The target was a cupin 2 conserved barrel domain-containing protein from Bacteroidota, possibly represented here by just one domain. The site under study combined strand residues with neighbouring loops and offered a mixture of charged and aromatic side chains.

Target sequence: MINIKVKREKMNAVFTKHHLRGLPFDAVIHHFSEKDQHEHIHDHPFSFTTHILKGSYIERIYEIFENGTYKSSEHHRKEGTSHFVPANTIHEIIELPEGECFTVIRPSEWEKETYFYKFEDGKAFKRKWNLRKFRPIG

The binder was a nanobody of 117 residues, numbered sequentially along the chain rather than by an antibody scheme.

Starting nanobody: QVQLQESGGGLVEAGGSLRLSCLGSGLDFDDYNMGWFRQAPGKEREFVASIRRLDGSTNYADSVKGRFTISRDNAKNTVYLQMSSLKPEDTAVYYCAGLTLLGHEVWGQGTQVTVSS

Predicted starting complex, target first:
């Protein structure tokens, strides 16, 4: 009998994670209840696969060029679908069409520290999540 | 209250070895992937090695693969980095770090490793 335990954490007002313990693999449920703010544009410490369990979300993914300029694209991640997210993916959730979304993710190995990003006047900036000052890229 | 404290850094000649230790307090190592990062002067902090909480599998940066070994002793709340065949390019402040699957990062203060040529 699998004995699954849930360790819950609210990451901010709009984002809650649930770690599923007792499985033979790591899994985390993400519950999004409102769209992210621009200050929450981020990359990831590991790559992972995301499975959309209920609801959907629209994300904006950023690509930053060597000169510090950038482009973005929007992707609708629909209920019942799955996709792989490389650790260096820079994104934010910009819309929850059904008002909320539940996903489960399965992380791989730790490969980088997490950065936060901002984009102003056509230029990209990053900071470590625990530092206050953004520095220009490029 | 969660703290990580590195030790074992110092000055060593090229080709030499050092063993870094990281003692955790106020945390349950079973909840953390553990790792080592390093930062040379004027450079961004970079990944060195990690060891997974679930199965103990390891990951290494290409620059250290075959020369460095990460290990953990959960009974002692300690993670280690055995460094061999050291090069001047390995000179950096080495940071012990922990990451939960919920994304919480805990960092030590760092220990200096200096490799002379």
């Amino acid at each position: 009998m699998i004995n699954i335990k849930v360790k819950r954490e609210k990451m901010n007002a709009v984002f809650t994670k649930h770690h599923l313990r007792g499985l033979p693999f790591d899994a985390v449920i993400h519950h999004f209840s409102e769209k992210d703010q621009h200050e929450h544009i981020h990359d990831h410490p590991f790559s992972f696969t995301t499975h959309i369990l209920k609801g959907s979300y629209i994300e904006r993914i950023y690509e930053i060029f060597e000169n510090g300029t950038y482009k973005s694209s929007e992707h609708h991640r629909k209920e019942g679908t799955s996709h792989f997210v490389p650790a260096n993916t820079i994104h934010e959730i910009i819309e929850l069409p059904e008002g909320e979304c539940f996903t489960v993710i399965r992380p791989s190995e730790w490969e980088k520290e997490t950065y936060f990003y901002k984009f102003e006047d056509g230029k990209a900036f990053k900071r470590k999540w625990n530092l206050r000052k953004f520095r220009p890229i490029g | 209250q969660v703290q990580l404290q590195e030790s074992g850094g110092g000055l060593v000649e090229a080709g030499g070895s050092l063993r870094l230790s990281c003692l955790g307090s106020g945390l349950d190592f079973d909840d953390y992937n553990m790792g080592w990062f390093r930062q040379a002067p004027g450079k961004e902090r970079e990944f060195v090695a990690s060891i997974r909480r679930l199965d103990g599998s390891t990951n290494y940066a290409d620059s250290v693969k075959g020369r460095f070994t990460i290990s953990r002793d959960n009974a002692k709340n300690t993670v280690y980095l055995q460094m061999s065949s050291l090069k001047p390019e390995d000179t950096a402040v080495y940071y012990c770090a922990g990451l939960t699957l919920l994304g919480h990062e805990v960092w030590g203060q760092g220990t200096q490793v200096t490799v002379s040529s």

All structures and binding outcomes here were computed, and none was measured. Each mutant was built from, and compared with, the best design so far, called the template.

## Mutant 1: L99M/E105I

The L99M/E105I variant was predicted to be strongly detrimental. In the binder's CDR3, Leu99 had packed against target Pro45, Phe46 and Trp110, while Glu105 had hydrogen-bonded to target Thr114 and Trp129. Isoleucine cannot make those side-chain bonds, but no reliable complex emerged to show which substitution mattered.

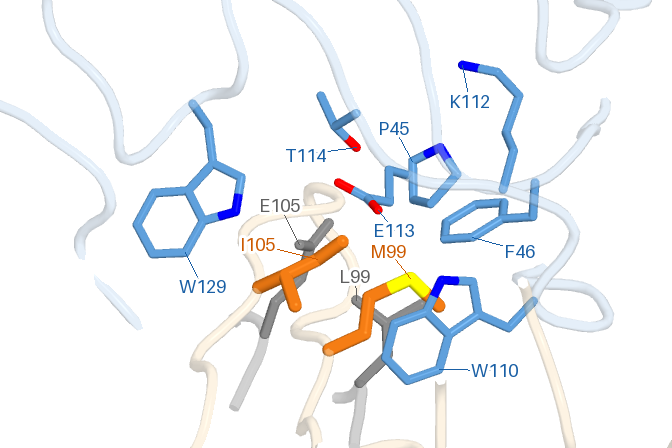
L99M/E105I near target Pro45, Phe46, Trp110, Thr114 and Trp129, with old side chains gray, new ones orange and target residues blue. The close-ups each come from a single predicted structure, whose polar contacts are dashed; the description keeps to bonds found in a majority of the models.

## Mutant 2: N33Q/L99M

N33Q/L99M yielded a tighter predicted binder and became the template. In CDR1, Asn33 had only grazed target Trp110; the longer Gln33 packed against target Glu109 and Trp110 and hydrogen-bonded to the latter's backbone. Met99 kept leucine's partners, making glutamine's reach the likelier benefit and casting suspicion on E105I in mutant 1. Binder Arg52 also gained a bond to the backbone of target Pro107, while binder Glu105 lost its bonds to target Thr114.

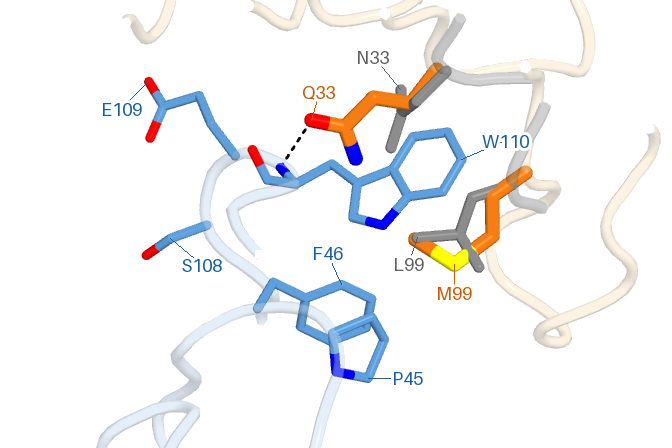
N33Q/L99M beside target Pro45, Phe46, Glu109 and Trp110.

## Mutant 3: D31L/L54K

D31L/L54K was classed as sharply affinity-reducing in the prediction. Binder Asp31, in CDR1, had formed a salt bridge with target Arg21, which leucine scarcely reached. In CDR2, Lys54 traded packing on target Phe25 and Asp26 for a salt bridge to Asp26 and a bond to the target's Leu23 backbone. The new polar contacts apparently did not repay the losses.

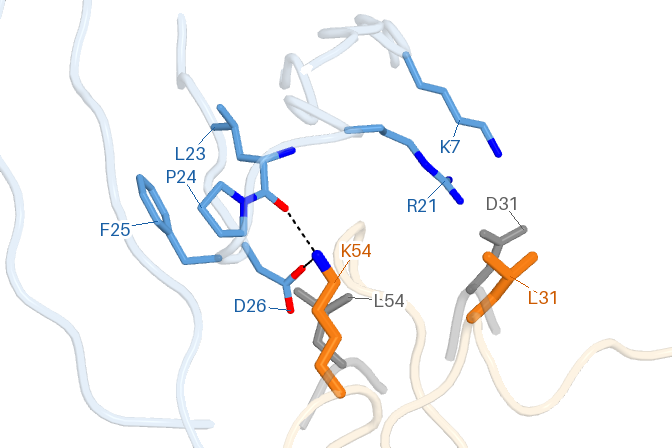
D31L/L54K with target Arg21, Leu23, Phe25 and Asp26.

## Mutant 4: L54T/G98D

All told, L54T/G98D was expected to bind far more weakly. No dependable pose was found. Threonine shortened the binder side chain that had lain against target Phe25 and Asp26. Binder Gly98, in CDR3, had sat at the edge of target Trp110, where aspartate may have crowded the loop or buried an unpaired charge.

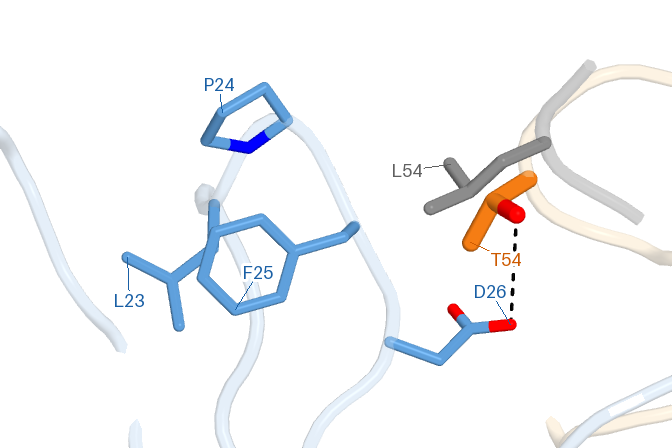
L54T near target Phe25 and Asp26.

## Mutant 5: N59S/L101Q

For N59S/L101Q, the computed verdict was a heavy loss. Asn59 in CDR2 had packed on target Glu109 and bonded to the backbone of target Trp110; Leu101 in CDR3 had rested on target His19, Asp26 and Pro107. The mutant had no convincing placement. Serine may have been too short, or glutamine too polar.

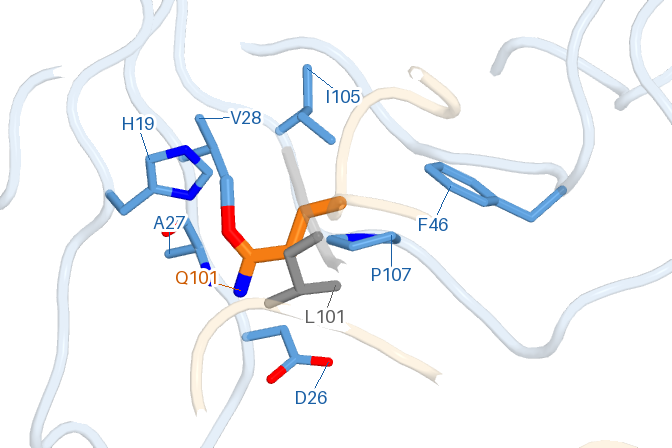
L101Q among target His19, Asp26 and Pro107.

## Mutant 6: L101H/E105M

Under L101H/E105M, the modelled interaction was strongly disfavoured. Histidine put a polar ring in place of binder Leu101, and methionine removed the carboxylate that had bonded binder Glu105 to target Trp129. Without a trustworthy pose, the two effects could not be separated.

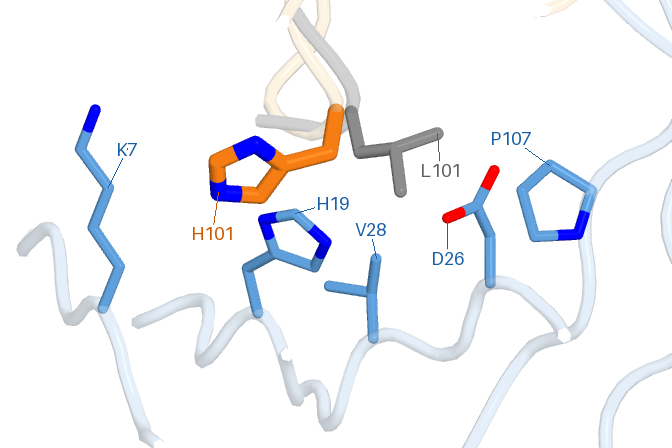
L101H laid onto the template's pose, near target His19, Asp26 and Pro107.

## Mutant 7: D55G/N59R

The D55G/N59R variant was predicted to be beneficial and was carried forward. Position 55 in CDR2 made no steady contact with either side chain. Arg59 gave up asparagine's bond to the target Trp110 backbone, but packed along target Glu109 and Glu111 and formed a salt bridge with Glu111. A long, positive side chain plausibly suited this acidic loop, though removing Asp55 may also have helped. Binder Gln33 and Ser57 added hydrogen bonds to the target's Ser108 backbone and Glu109, respectively.

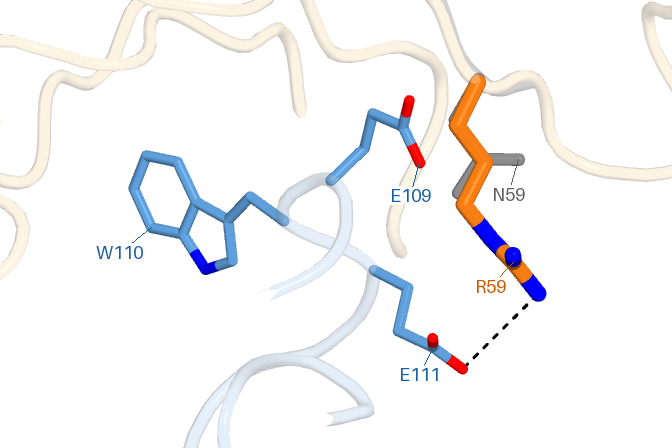
N59R beside target Glu109, Trp110 and Glu111.

## Mutant 8: L101H/E105M

L101H/E105M, applied to the new template, yielded a much looser predicted binder. Again there was no credible pose. The improved CDR2 evidently could not offset disturbing binder Leu101's packing and binder Glu105's bond to target Trp129.

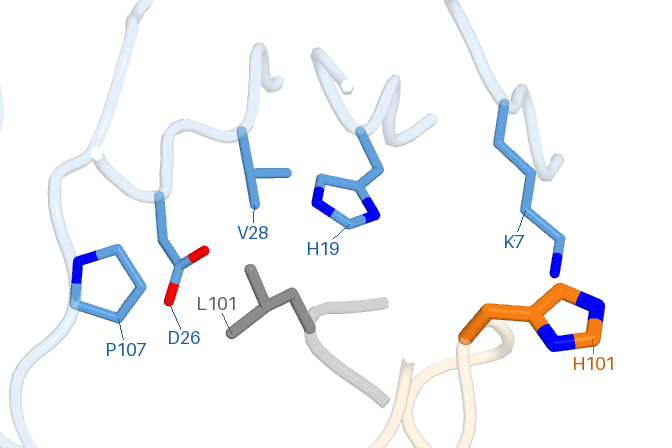
L101H superimposed on the template's pose, with target His19, Asp26, Val28 and Pro107.

## Mutant 9: S50M/G98D

The prediction classed S50M/G98D as severely affinity-reducing. Ser50 in CDR2 had packed on target Trp110 and hydrogen-bonded to its backbone; methionine is bulkier and lacks the hydroxyl. Binder Gly98 bordered the same tryptophan, so both substitutions may have crowded it, although no reliable structure was available to confirm this.

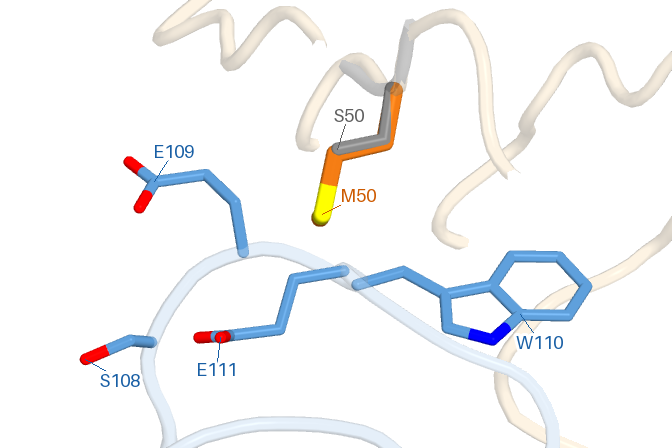
S50M laid onto the template's pose, by target residues Ser108 to Glu111.

## Mutant 10: G56D/E105Y

Overall, G56D/E105Y was expected to bind more strongly, and it became the template. Position 56 in CDR2 had no lasting target contact before or after. Binder Tyr105 exchanged glutamate's hydrogen bond and packing with target Trp129 for packing on target Trp110. Aromatic contact was a plausible source of the gain, though it was not isolated. Binder Arg53 also settled against target His19 and Asp26, while binder Arg52 lost a salt bridge to target Glu109.

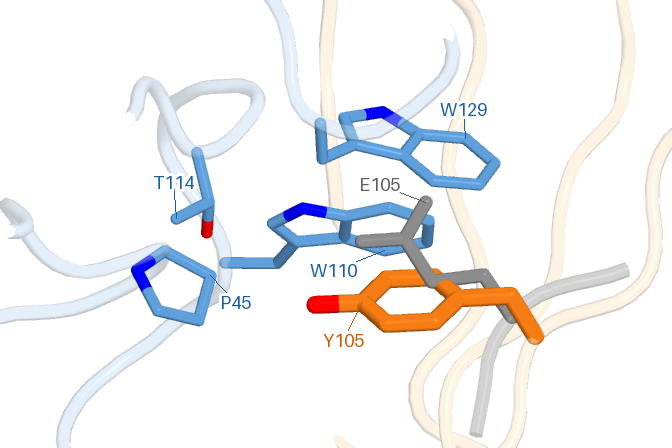
E105Y near target Trp110, Thr114 and Trp129.

## Mutant 11: G98D/L102R

The computed verdict on G98D/L102R was a large loss. Leu102 in CDR3 had lain across target Lys7, Glu9, Lys17, His18 and His19, where the lysines could repel an arginine. However, every mutant carrying G98D, this one included, lacked a confident pose, so the aspartate beside target Trp110 was at least as suspect.

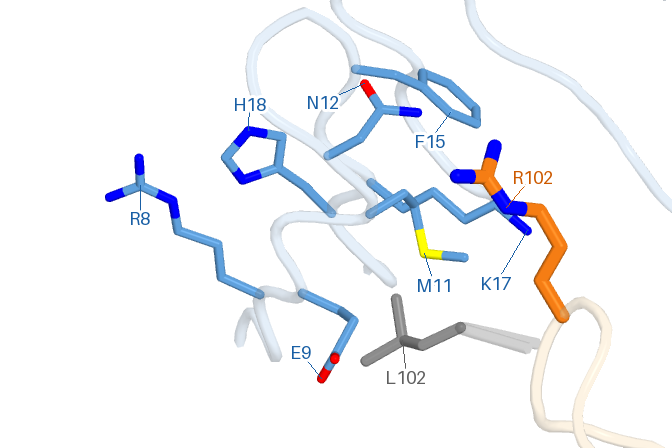
L102R placed on the template's pose, near target Glu9, Lys17 and His18.

## Mutant 12: Q33V/L102D

With Q33V/L102D, predicted binding was heavily disfavoured. Binder Val33 packed on target Trp110 but could not keep glutamine's bonds to the target's Ser108 and Trp110 backbone. Binder Asp102 touched target Lys17 and bonded to it through the backbone, yet lost leucine's broad packing and brought negative charge close to target Glu9. Either change could have been costly.

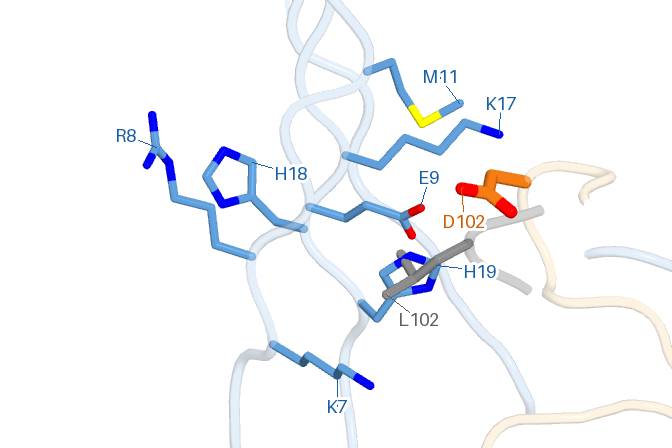
L102D among target Lys7, Glu9, Lys17 and His19.

## Mutant 13: D31Q/L101K

The D31Q/L101K variant was predicted to be highly detrimental. Binder Gln31 reduced aspartate's salt bridges with target Lys7 and Arg21 to neutral hydrogen bonds. Binder Lys101 left leucine's seat on target His19, Asp26, Val28, Phe46 and Pro107 and lay against target Glu9 instead. That partly hydrophobic patch seemed a poor home for a charge.

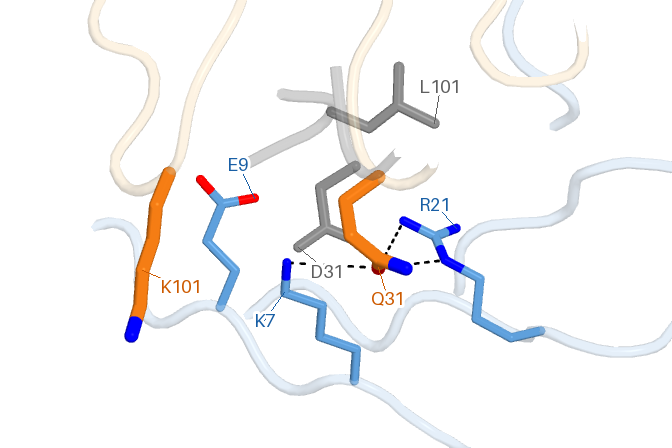
D31Q/L101K with target Lys7, Glu9 and Arg21, the old binder laid onto the new pose.

## Mutant 14: S50V/G103Q

S50V/G103Q gave a far looser binder in the model. Binder Val50 still packed on target Trp110 but lost serine's bond to its backbone. In CDR3, Gly103 had just brushed target Lys17, whereas Gln103 packed on target Pro45 and Phe46, hinting at a rearranged loop. Binder Phe47 also lost contact with target Trp110, and binder Arg59 its salt bridge to target Glu109.

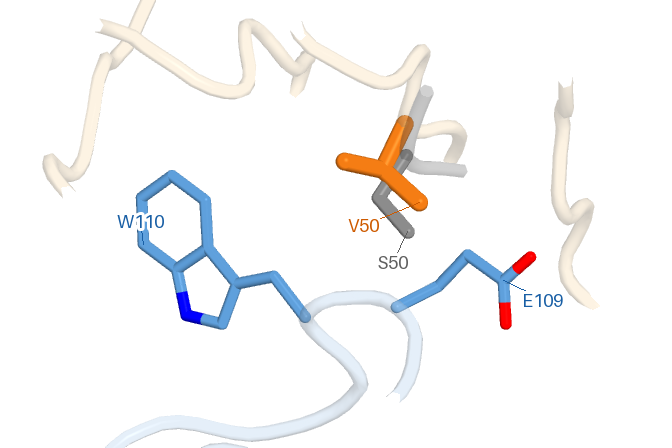
S50V next to target Glu109 and Trp110.

## Mutant 15: M34F/Y105P

M34F/Y105P was classed as affinity-reducing, a clear but more moderate predicted decline. Position 34 in CDR1 stayed at the fringe of target Trp110. Binder Pro105 kept tyrosine's contact with that residue and added target Trp129, so these contacts did not explain the result. Proline may have strained CDR3, whose Leu101 lost target Phe46, or phenylalanine may have disturbed the nanobody's core.

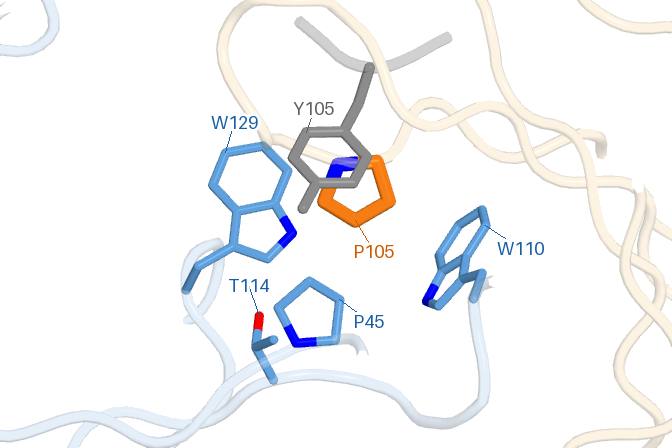
Y105P near target Trp110 and Trp129.

## Mutant 16: D31T/R59E

Taken together, D31T/R59E was expected to bind much more weakly. No firm pose was obtained. Threonine removed the binder's negative charge facing target Lys7 and Arg21, while glutamate reversed the charge that had paired with target Glu109 and Glu111. Lost attraction and new repulsion were the likely causes.

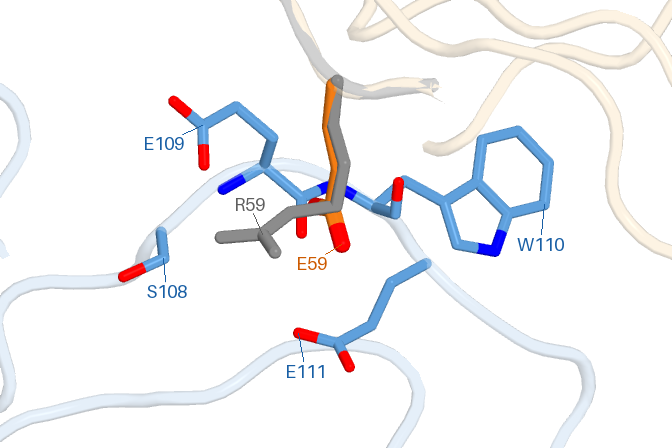
R59E laid onto the template's pose, beside target Glu109 and Glu111.

## Mutant 17: D31E/S57Q

For D31E/S57Q, the computed verdict was neutral, and the template was retained. Binder Glu31 preserved the salt bridges to target Lys7 and Arg21 and added packing on Arg21. In CDR2, Gln57 kept serine's packing on target Glu109 but not its hydrogen bond. Charge seemed to matter more than length at position 31.

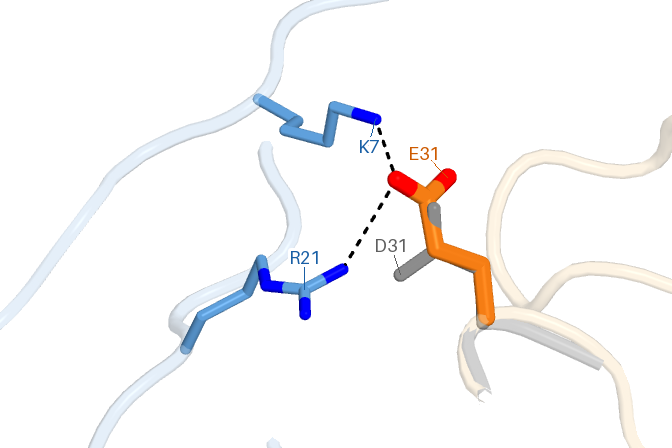
D31E with target Lys7 and Arg21.

## Mutant 18: D31P/R53Y

Under D31P/R53Y, the predicted interaction was greatly disfavoured. Binder Asp31 had paired with target Lys7 and Arg21, and Arg53 in CDR2 had packed on target His19 and formed a salt bridge with target Asp26. Neither replacement held any steady contact. Binder Leu101 also slipped off target Asp26 and Val28, suggesting that this side of the interface had loosened.

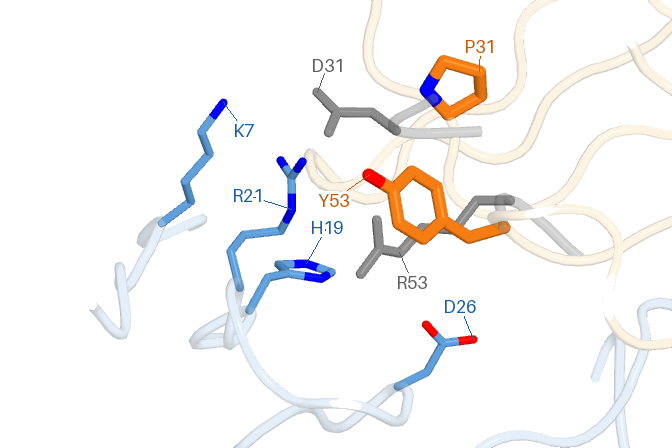
D31P/R53Y near target Lys7, His19, Arg21 and Asp26.

## What the predictions favoured

The best design was mutant 10, carrying N33Q/D55G/G56D/N59R/L99M/E105Y. It had a confidently modelled interface and was predicted to bind far better than the starting nanobody.

Final nanobody: QVQLQESGGGLVEAGGSLRLSCLGSGLDFDDYQMGWFRQAPGKEREFVASIRRLGDSTRYADSVKGRFTISRDNAKNTVYLQMSSLKPEDTAVYYCAGMTLLGHYVWGQGTQVTVSS

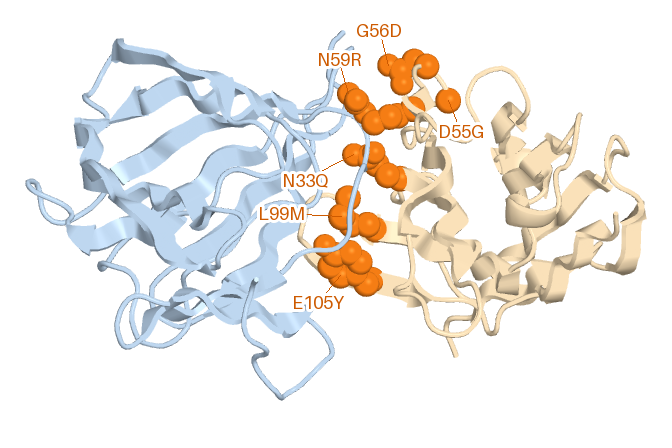
The final complex, with the target pale blue, the binder pale orange and side chains that differ from the start as orange spheres.

Because substitutions came in pairs, preferences at single positions remained inferences. The interface centred on target Trp110, surrounded by binder Phe37, Phe47, Ser50, Ala97, Met99 and Tyr105. The predictions favoured hydrophobic or aromatic packing there, with Gln33 and the small Ser50 hydrogen-bonding to the target backbone. Leucines at binder positions 101 and 102 covered the adjoining surface around target His19.

Around this packing, the predictions favoured matched charges: aspartate or glutamate at binder position 31 for target Lys7 and Arg21, Arg53 for target Asp26, and Arg59 for target Glu109 and Glu111. Framework Arg45, never varied, paired with target Glu113.

The changes to avoid were those seen in mutants with weaker predicted binding: losing the acid at binder position 31, reversing the charge at 59, placing polar or charged side chains at 101 or charged ones at 102, replacing the hydrogen-bonding residues at 33 and 50 with hydrophobic ones, and putting aspartate in place of Gly98.